Client: The target is a cupin domain-containing protein from Betaproteobacteria: MKRWFLALALAMLGFALYAQQPGFTRKMVQDQDVSGSNRHAVQVVAEFVPGGAAGKHTHPGEELGYVLEGTLQLEIAGQPPRTLNAGEAFFVPAGAVHDGRNTGSGPAKVLATYVVEKGKPVASPAN

The starting binder is a nanobody, numbered sequentially along its chain: QVQLQESGGGLVQAGGSLRLSCAASGGTIRQYVMGWFRQAPGKEREFVAASEEAWGKIYYADSVRGRFTISRDNAKNTVYLEMNSLKPEDTAVYYCAANRVSNPDVRLPRNFDFWGQGTQVTVSS

Modelled complex:
């Protein structure tokens, strides 16, 4: 009984450390100034494990997305939820609260381009 | 590939202040998560601070929160660590680090691909 509880405690600790991962990462591809403006284009590949989500957030500009792999559920405030598969694109208006979640059983990858004001965080948490 | 060079270390009395600099070349810091780590003799490299400028996130180890400030100057392609109210336990080699992947656990050294050579900070009582 005591040895079994110790083994379960170690397994739960390992699980807790794994569960602390966000389930979501962004790999920077490029960051380029947009001529004639105070904006820059920031491009990333966003990767989601199954069930992973970016969390509700906003950008100080527009987001152009393209699903490279898997399935993404996109929620933009004031719009019906959309389910997007590989090969489908989406657009998030400047300042719109939105969230993306991998509702599929495999990994999801999204090529996202943010056209946003320089000097501000590309993303800000939102409710 | 980005290359990192720390400077600004030295000997300082307890209660004093230092500012460390990390100059980057071969890449722009705007595209990286930038971090500071430290290593005391006989100990593992430990997290100090990190900045995800593009995503507006700044992180501090509990032991330095309120005393240390991470900042950037993108025009000089340089990251800073302002260290105030220094204690003997802050004595270590301080390393600057960079990683292109955002939203990983920035407290883990294994998540950083590029490292400087380090600069010694010694805090005397």
């Amino acid at each position: 009984m005591k040895r079994w509880f110790l083994a379960l405690a170690l397994a739960m600790l390992g699980f807790a450390l794994y569960a602390q991962q966000p389930g979501f990462t962004r790999k920077m591809v490029q960051d380029q100034d947009v001529s004639g403006s105070n904006r820059h284009a920031v491009q990333v590949v966003a990767e989601f494990v199954p069930g992973g989500a970016a969390g509700k957030h906003t950008h100080p500009g527009e987001e152009l997305g393209y699903v490279l792999e898997g399935t993404l559920q996109l929620e933009i405030a004031g719009q019906p939820p959309r389910t997007l598969n590989a090969g489908e694109a989406f657009f998030v208006p400047a300042g719109a609260v939105h969230d993306g979640r991998n509702t599929g059983s495999g990994p999801a990858k999204v090529l996202a381009t943010y056209v946003v004001e320089k000097g501000k965080p590309v993303a800000s948490p939102a409710n | 590939q980005v290359q990192l060079q720390e400077s600004g270390g030295g000997l300082v009395q307890a209660g004093g202040s230092l500012r460390l600099s990390c100059a980057a070349s071969g890449g722009t810091i705007r595209q990286y998560v930038m971090g500071w780590f430290r290593q005391a003799p006989g100990k593992e490299r430990e997290f100090v601070a990190a900045s995800e400028e593009a995503w507006g996130k700044i992180y501090y180890a509990d032991s330095v929160r309120g005393r240390f400030t991470i900042s950037r100057d993108n025009a000089k392609n340089t990251v800073y660590l302002e260290m105030n109210s220094l204690k003997p336990e802050d004595t270590a080699v301080y390393y600057c680090a960079a990683n292109r992947v955002s939203n990983p656990d920035v407290r883990l050294p294994r998540n950083f691909d590029f490292w400087g050579q380090g600069t010694q900070v010694t805090v005397s009582s």

Consultant: All structures and binding outcomes here are computed, and none is measured.

Client: The first variant has W55->G and G56->T in the binder's CDR2, plus N103->D in CDR3. The starting binder has no reliable pose to show their contacts. Do these mutations bring about stronger binding?

Consultant: No, predicted binding weakens. There is still no trustworthy pose to explain why, and the starting design remains the incumbent.

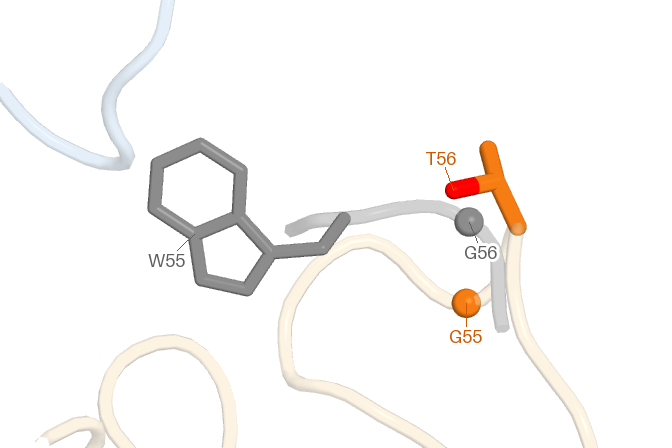
W55->G and G56->T, with the old binder laid onto the new pose; close-ups show old side chains gray, new ones orange and target residues blue, though none is near enough here. Here and below, any dashes link polar atoms that lie close in one sampled model; the discussion ignores those that don't recur across predictions.

Client: My colleague thinks E53->W, A54->I and W55->H, at CDR2 positions with no established contacts, make a poorer binder. Is that true?

Consultant: No, it is predicted to bind far more strongly and becomes the incumbent. W53 lies against the target's strand residues M28, V42 and V44. I54 packs against target R26, V122 and A123, forming backbone hydrogen bonds with the last two, and H55 rests on A123. Covering this largely nonpolar patch probably anchors the binder, though the three mutations share the credit.

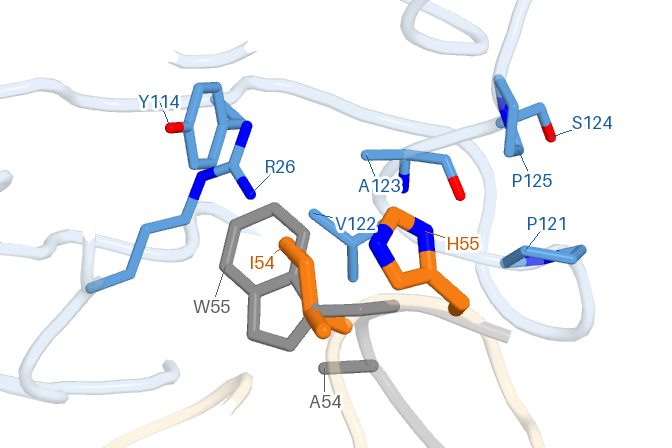
W55->H and A54->I near target R26, V122 and A123.

Client: Binder N103 only grazes target Q20 and F24. Would N103->G hurt the grip?

Consultant: No, the predicted grip improves, making this the incumbent. G103 brushes target P22 and F24, and binder P104 gains contact with target T25, although binder S102 loses a hydrogen bond to the target's R26 backbone. Glycine's flexibility may help CDR3 settle.

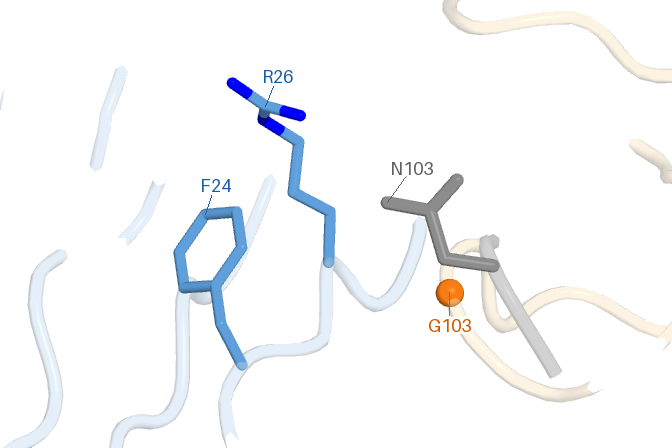
N103->G beside target F24 and R26.

Client: In CDR3, R100 shares a backbone hydrogen bond with target M28, V101 contacts target T25 and K27, and P104 contacts target P22 and T25. Up, down or flat for R100->K, V101->I and P104->K?

Consultant: Flat, as modelled, so the incumbent stays. K100 and I101 preserve their contacts, while K104 just skims target T25. Those first two swaps are conservative, but opposing effects could be cancelling.

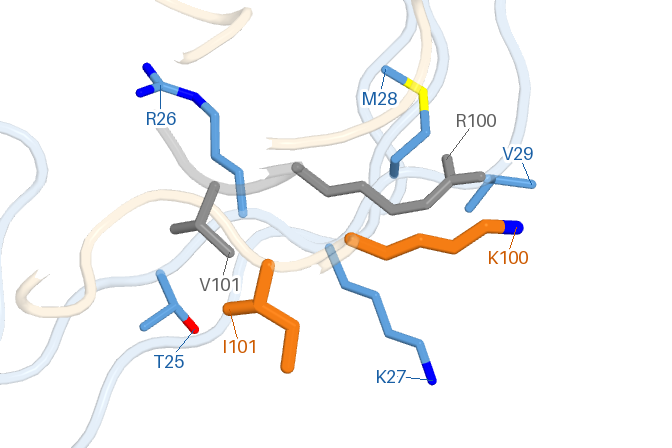
R100->K and V101->I along target residues T25 to V29.

Client: Take V101->I alone, where the valine sits against target T25 and K27. Is affinity likely to rise or fall?

Consultant: It is predicted to fall, so the mutation is not kept. Isoleucine touches the same two residues, leaving the loss unexplained by contacts.

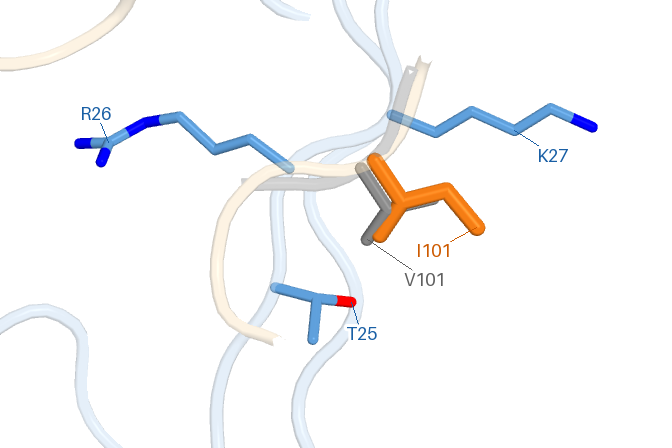
V101->I beside target T25, R26 and K27.

Client: In CDR3, S102 still bonds backbone to backbone with target R26, P104 meets target P22 and T25, and R110 grazes target L17 and Q21. Do S102->F, P104->E and R110->L strengthen the hold?

Consultant: No, predicted binding stays roughly level, and the incumbent stands. F102 keeps the backbone bond and reaches target M28, E104 makes only glancing contact, and L110 makes none consistently. Binder W53 trades target V44 for H40, and binder H55 gains a hydrogen bond to target R26. Binder R30 loses a hydrogen bond to target D31, and binder Q31 its packing there. Gains and losses may balance.

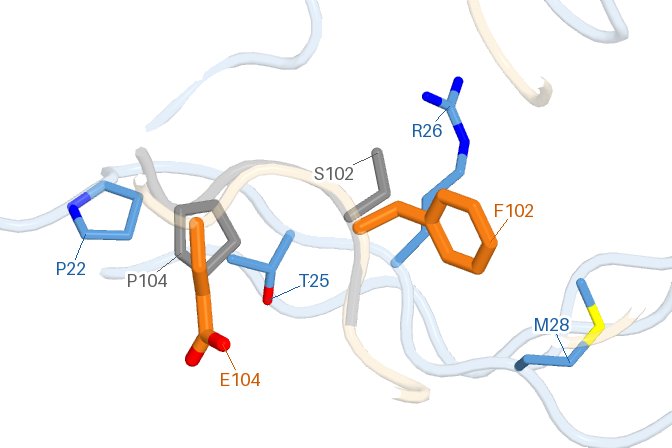
S102->F and P104->E near target P22, T25, R26 and M28.

Client: Binder G56 skims target P121, V101 contacts target T25 and K27, and P104 contacts target P22 and T25. Do G56->D, V101->I and P104->K bring about stronger binding?

Consultant: Yes, stronger binding is predicted, and all three enter the incumbent. D56 packs against target P121, I101 keeps the valine's partners, and K104 grazes target T25. The added packing from D56 is a plausible cause, since the other two brought no gain alongside R100->K, but no variant isolates it.

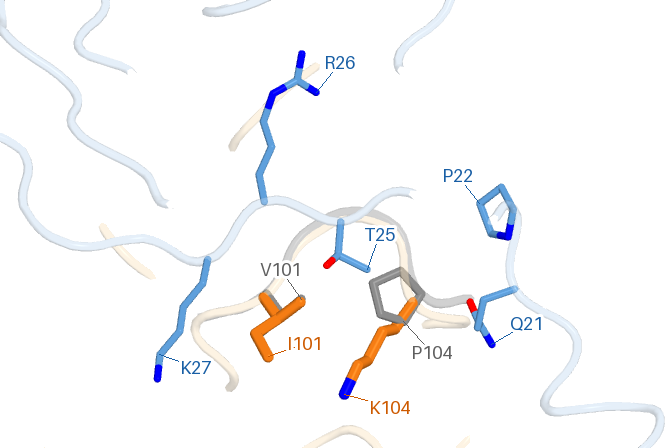
V101->I and P104->K near target P22, T25 and K27.

Client: Binder I54 grips target R26, V122 and A123, G103 brushes target P22, F24 and T25, and K104 skims T25. Is my colleague right that I54->M, G103->I and K104->R bind more poorly?

Consultant: Yes, far more poorly in the prediction, with no dependable pose. Flexible methionine may fit less snugly than branched isoleucine at 54, or bulk at 103 may strain the loop. The incumbent stays.

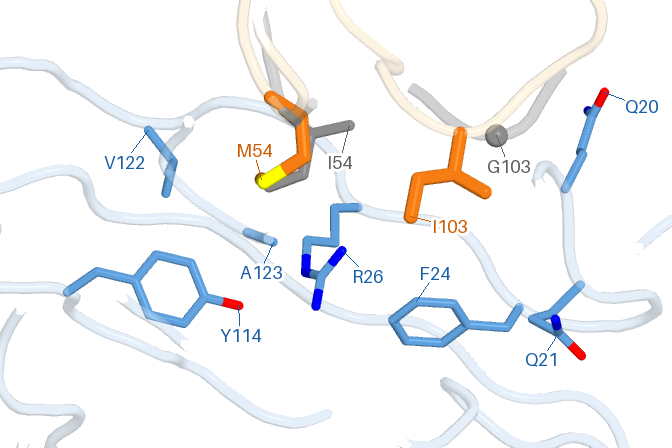
I54->M and G103->I near target F24, R26, V122 and A123.

Client: Binder W53 now covers target R26, M28 and V44, G103 touches the target lightly, and D105 has no lasting contact. Would W53->G, G103->T and D105->S hurt the grip?

Consultant: Yes, modelled binding weakens sharply and no clear pose remains, so none is kept. Removing the indole ring probably uncovers the target's nonpolar patch, though losing glycine at 103 may contribute.

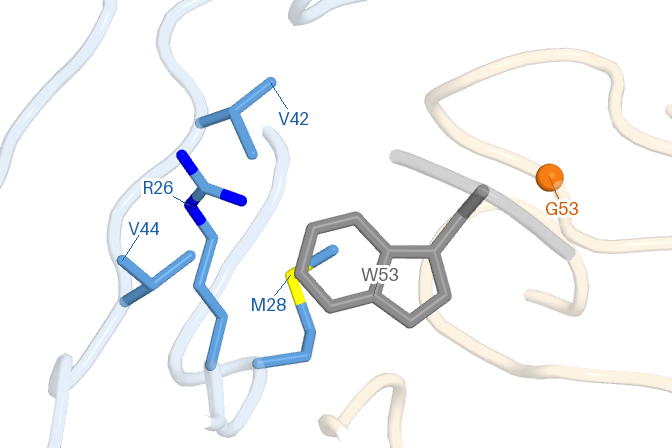
W53->G, laid onto the earlier pose, with target R26, M28, V42 and V44.

Client: Up, down or flat for I54->Y, R100->M and L108->V? Binder I54 holds target R26, V122 and A123, R100 bonds to the target's M28 backbone, and CDR3's L108 has no regular partner.

Consultant: Down, steeply, in the prediction, and the pose becomes uncertain. Tyrosine may be too bulky for the isoleucine's space, but the other mutations could also matter. The incumbent is unchanged.

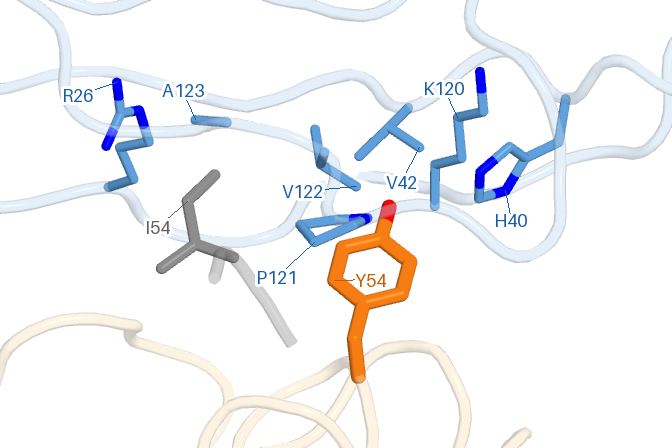
I54->Y, laid onto the earlier pose, near target R26, V122 and A123.

Client: Binder I101 meets target T25 and K27, S102 bonds to the target's R26 backbone, and D105 has no stable partner. Do I101->V, S102->L and D105->L gain or lose affinity?

Consultant: They are predicted to lose a great deal and are dropped. Yet V101 and L102 retain those contacts, L105 grazes target Q21, and binder W53 adds target V42. The contacts do not account for the loss.

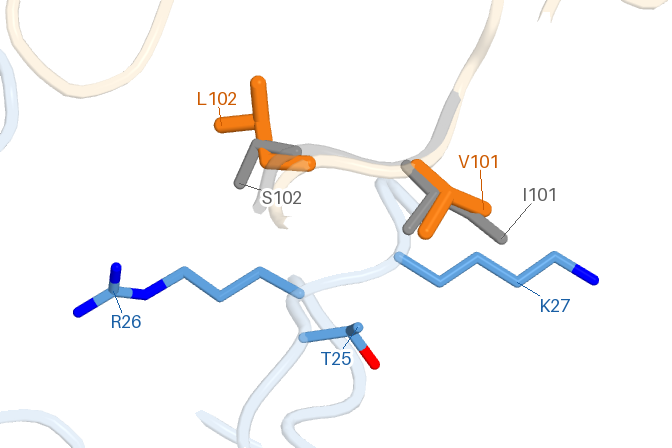
I101->V and S102->L beside target T25, R26 and K27.

Client: In CDR1, R30 packs against target D31 and forms salt bridges with it and target D33. Does R30->I strengthen the hold?

Consultant: No, computed binding gets much weaker, without a reliable pose, so R30 stays. Isoleucine cannot pair with acidic side chains, and this single mutation suggests the salt bridges are a major anchor.

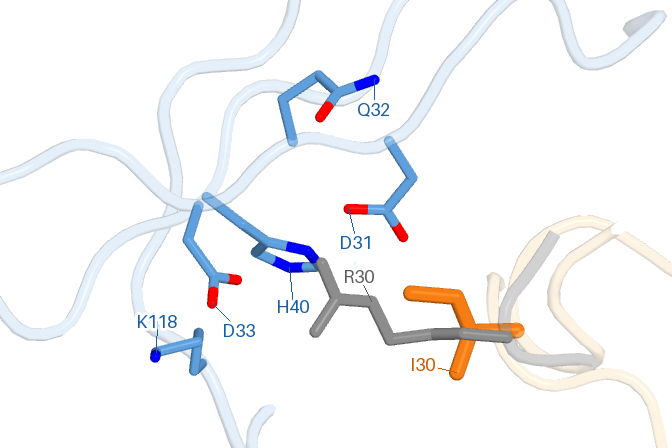
R30->I, laid onto the earlier pose, near target D31 and D33.

Client: Besides R30's salt bridges, binder Q31 contacts target M28 and D31, and S102 bonds to the target's R26 backbone. Do R30->F, Q31->L and S102->D bring about stronger binding?

Consultant: No, predicted binding falls heavily and the pose is unresolved, so the incumbent remains. Losing the positive charge at 30 may be enough, which leaves the other two mutations hard to judge.

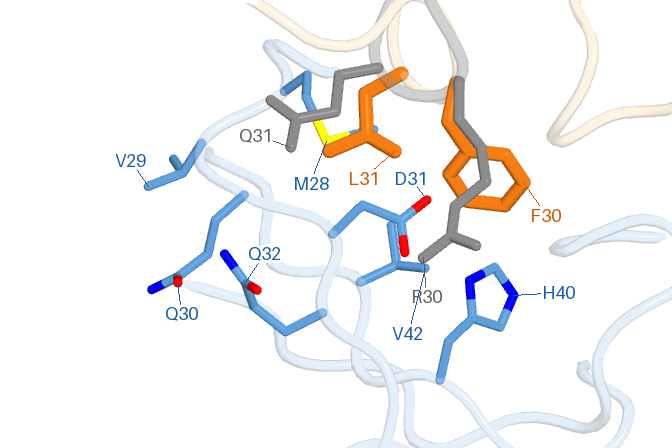
R30->F and Q31->L, laid onto the earlier pose, near target M28 and D31.

Client: Binder D56 rests on target P121, R100 bonds to the target's M28 backbone, and K104 skims target T25. My colleague expects poorer binding from D56->E, R100->K and K104->S. Do you agree?

Consultant: Yes, much poorer binding is predicted, with no convincing pose, and none is kept. K100 preserved the backbone bond earlier, so the cause may lie at 56, at 104 or in the combination.

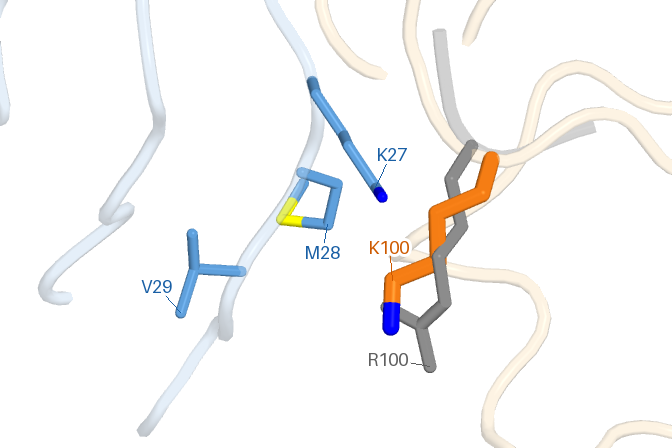
R100->K, laid onto the earlier pose, beside target K27, M28 and V29.

Client: Would W53->Y, I54->H and S102->Q hurt the grip? Binder W53 covers target M28 and V44, I54 holds target V122 and A123, and all three contact target R26.

Consultant: Yes, the modelled grip weakens greatly and the pose is uncertain, so the incumbent stays. A smaller ring at 53 and a polar one at 54 probably suit the nonpolar surface less well, though neither is isolated.

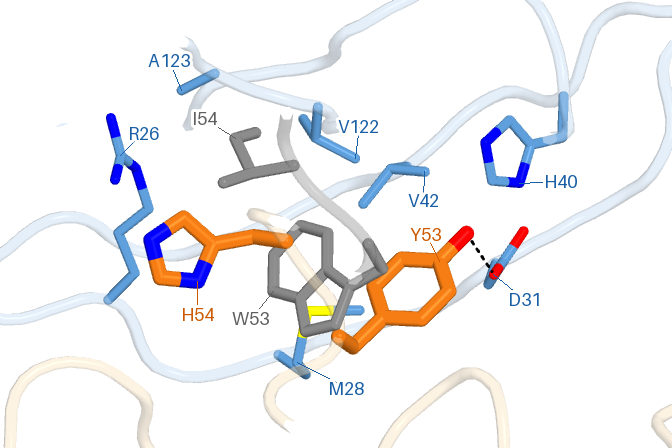
I54->H and W53->Y near target R26, M28, V42, V122 and A123.

Client: Up, down or flat for R100->W alone, at the binder residue bonded to the target's M28 backbone?

Consultant: Down by a large margin, as predicted, so it is not kept. The binder adopts a different pose, with W100 against target L74, I76, Q79, R82 and F90 and hydrogen-bonded to Q79. The rigid ring may fit the original site poorly, and its new contacts apparently cannot compensate.

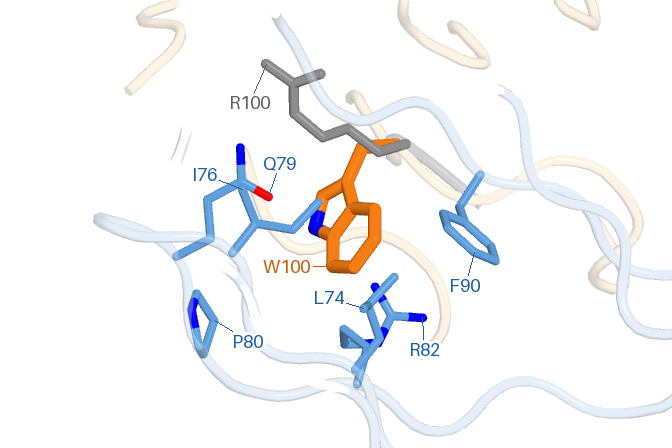
R100->W, with the old binder laid onto the new pose, near target L74, I76, Q79, R82 and F90.

Client: Which design is best overall?

Consultant: The one carrying E53->W, A54->I, W55->H, G56->D, V101->I, N103->G and P104->K. It has a confident modelled interface and far better predicted binding than the start.

Its sequence is: QVQLQESGGGLVQAGGSLRLSCAASGGTIRQYVMGWFRQAPGKEREFVAASEWIHDKIYYADSVRGRFTISRDNAKNTVYLEMNSLKPEDTAVYYCAANRISGKDVRLPRNFDFWGQGTQVTVSS

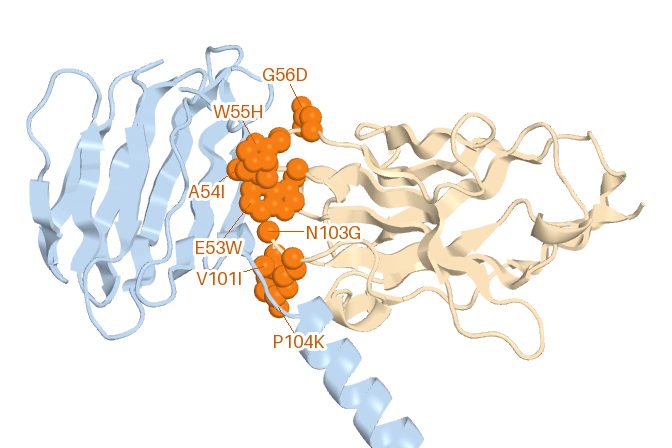
The final complex, with the target pale blue, the binder pale orange and side chains that differ from the start as orange spheres.

Client: What does this target want from a binder?

Consultant: The predictions favor arginine at binder position 30, facing target D31 and D33, with Q31 packed alongside. In CDR2 they favor a large aromatic at 53 over target M28 and V44, and a branched nonpolar side chain at 54 against target V122 and A123. H55 and D56 extend that contact along the target's loop.

In CDR3, they favor backbone bonds from R100 and S102 to the target's strand at M28 and R26, with valine or isoleucine between them and flexible glycine at 103. They disfavor nonpolar replacements at 30 and tryptophan at 100. Replacing W53 or I54 also looks risky, though that evidence comes only from combined mutations.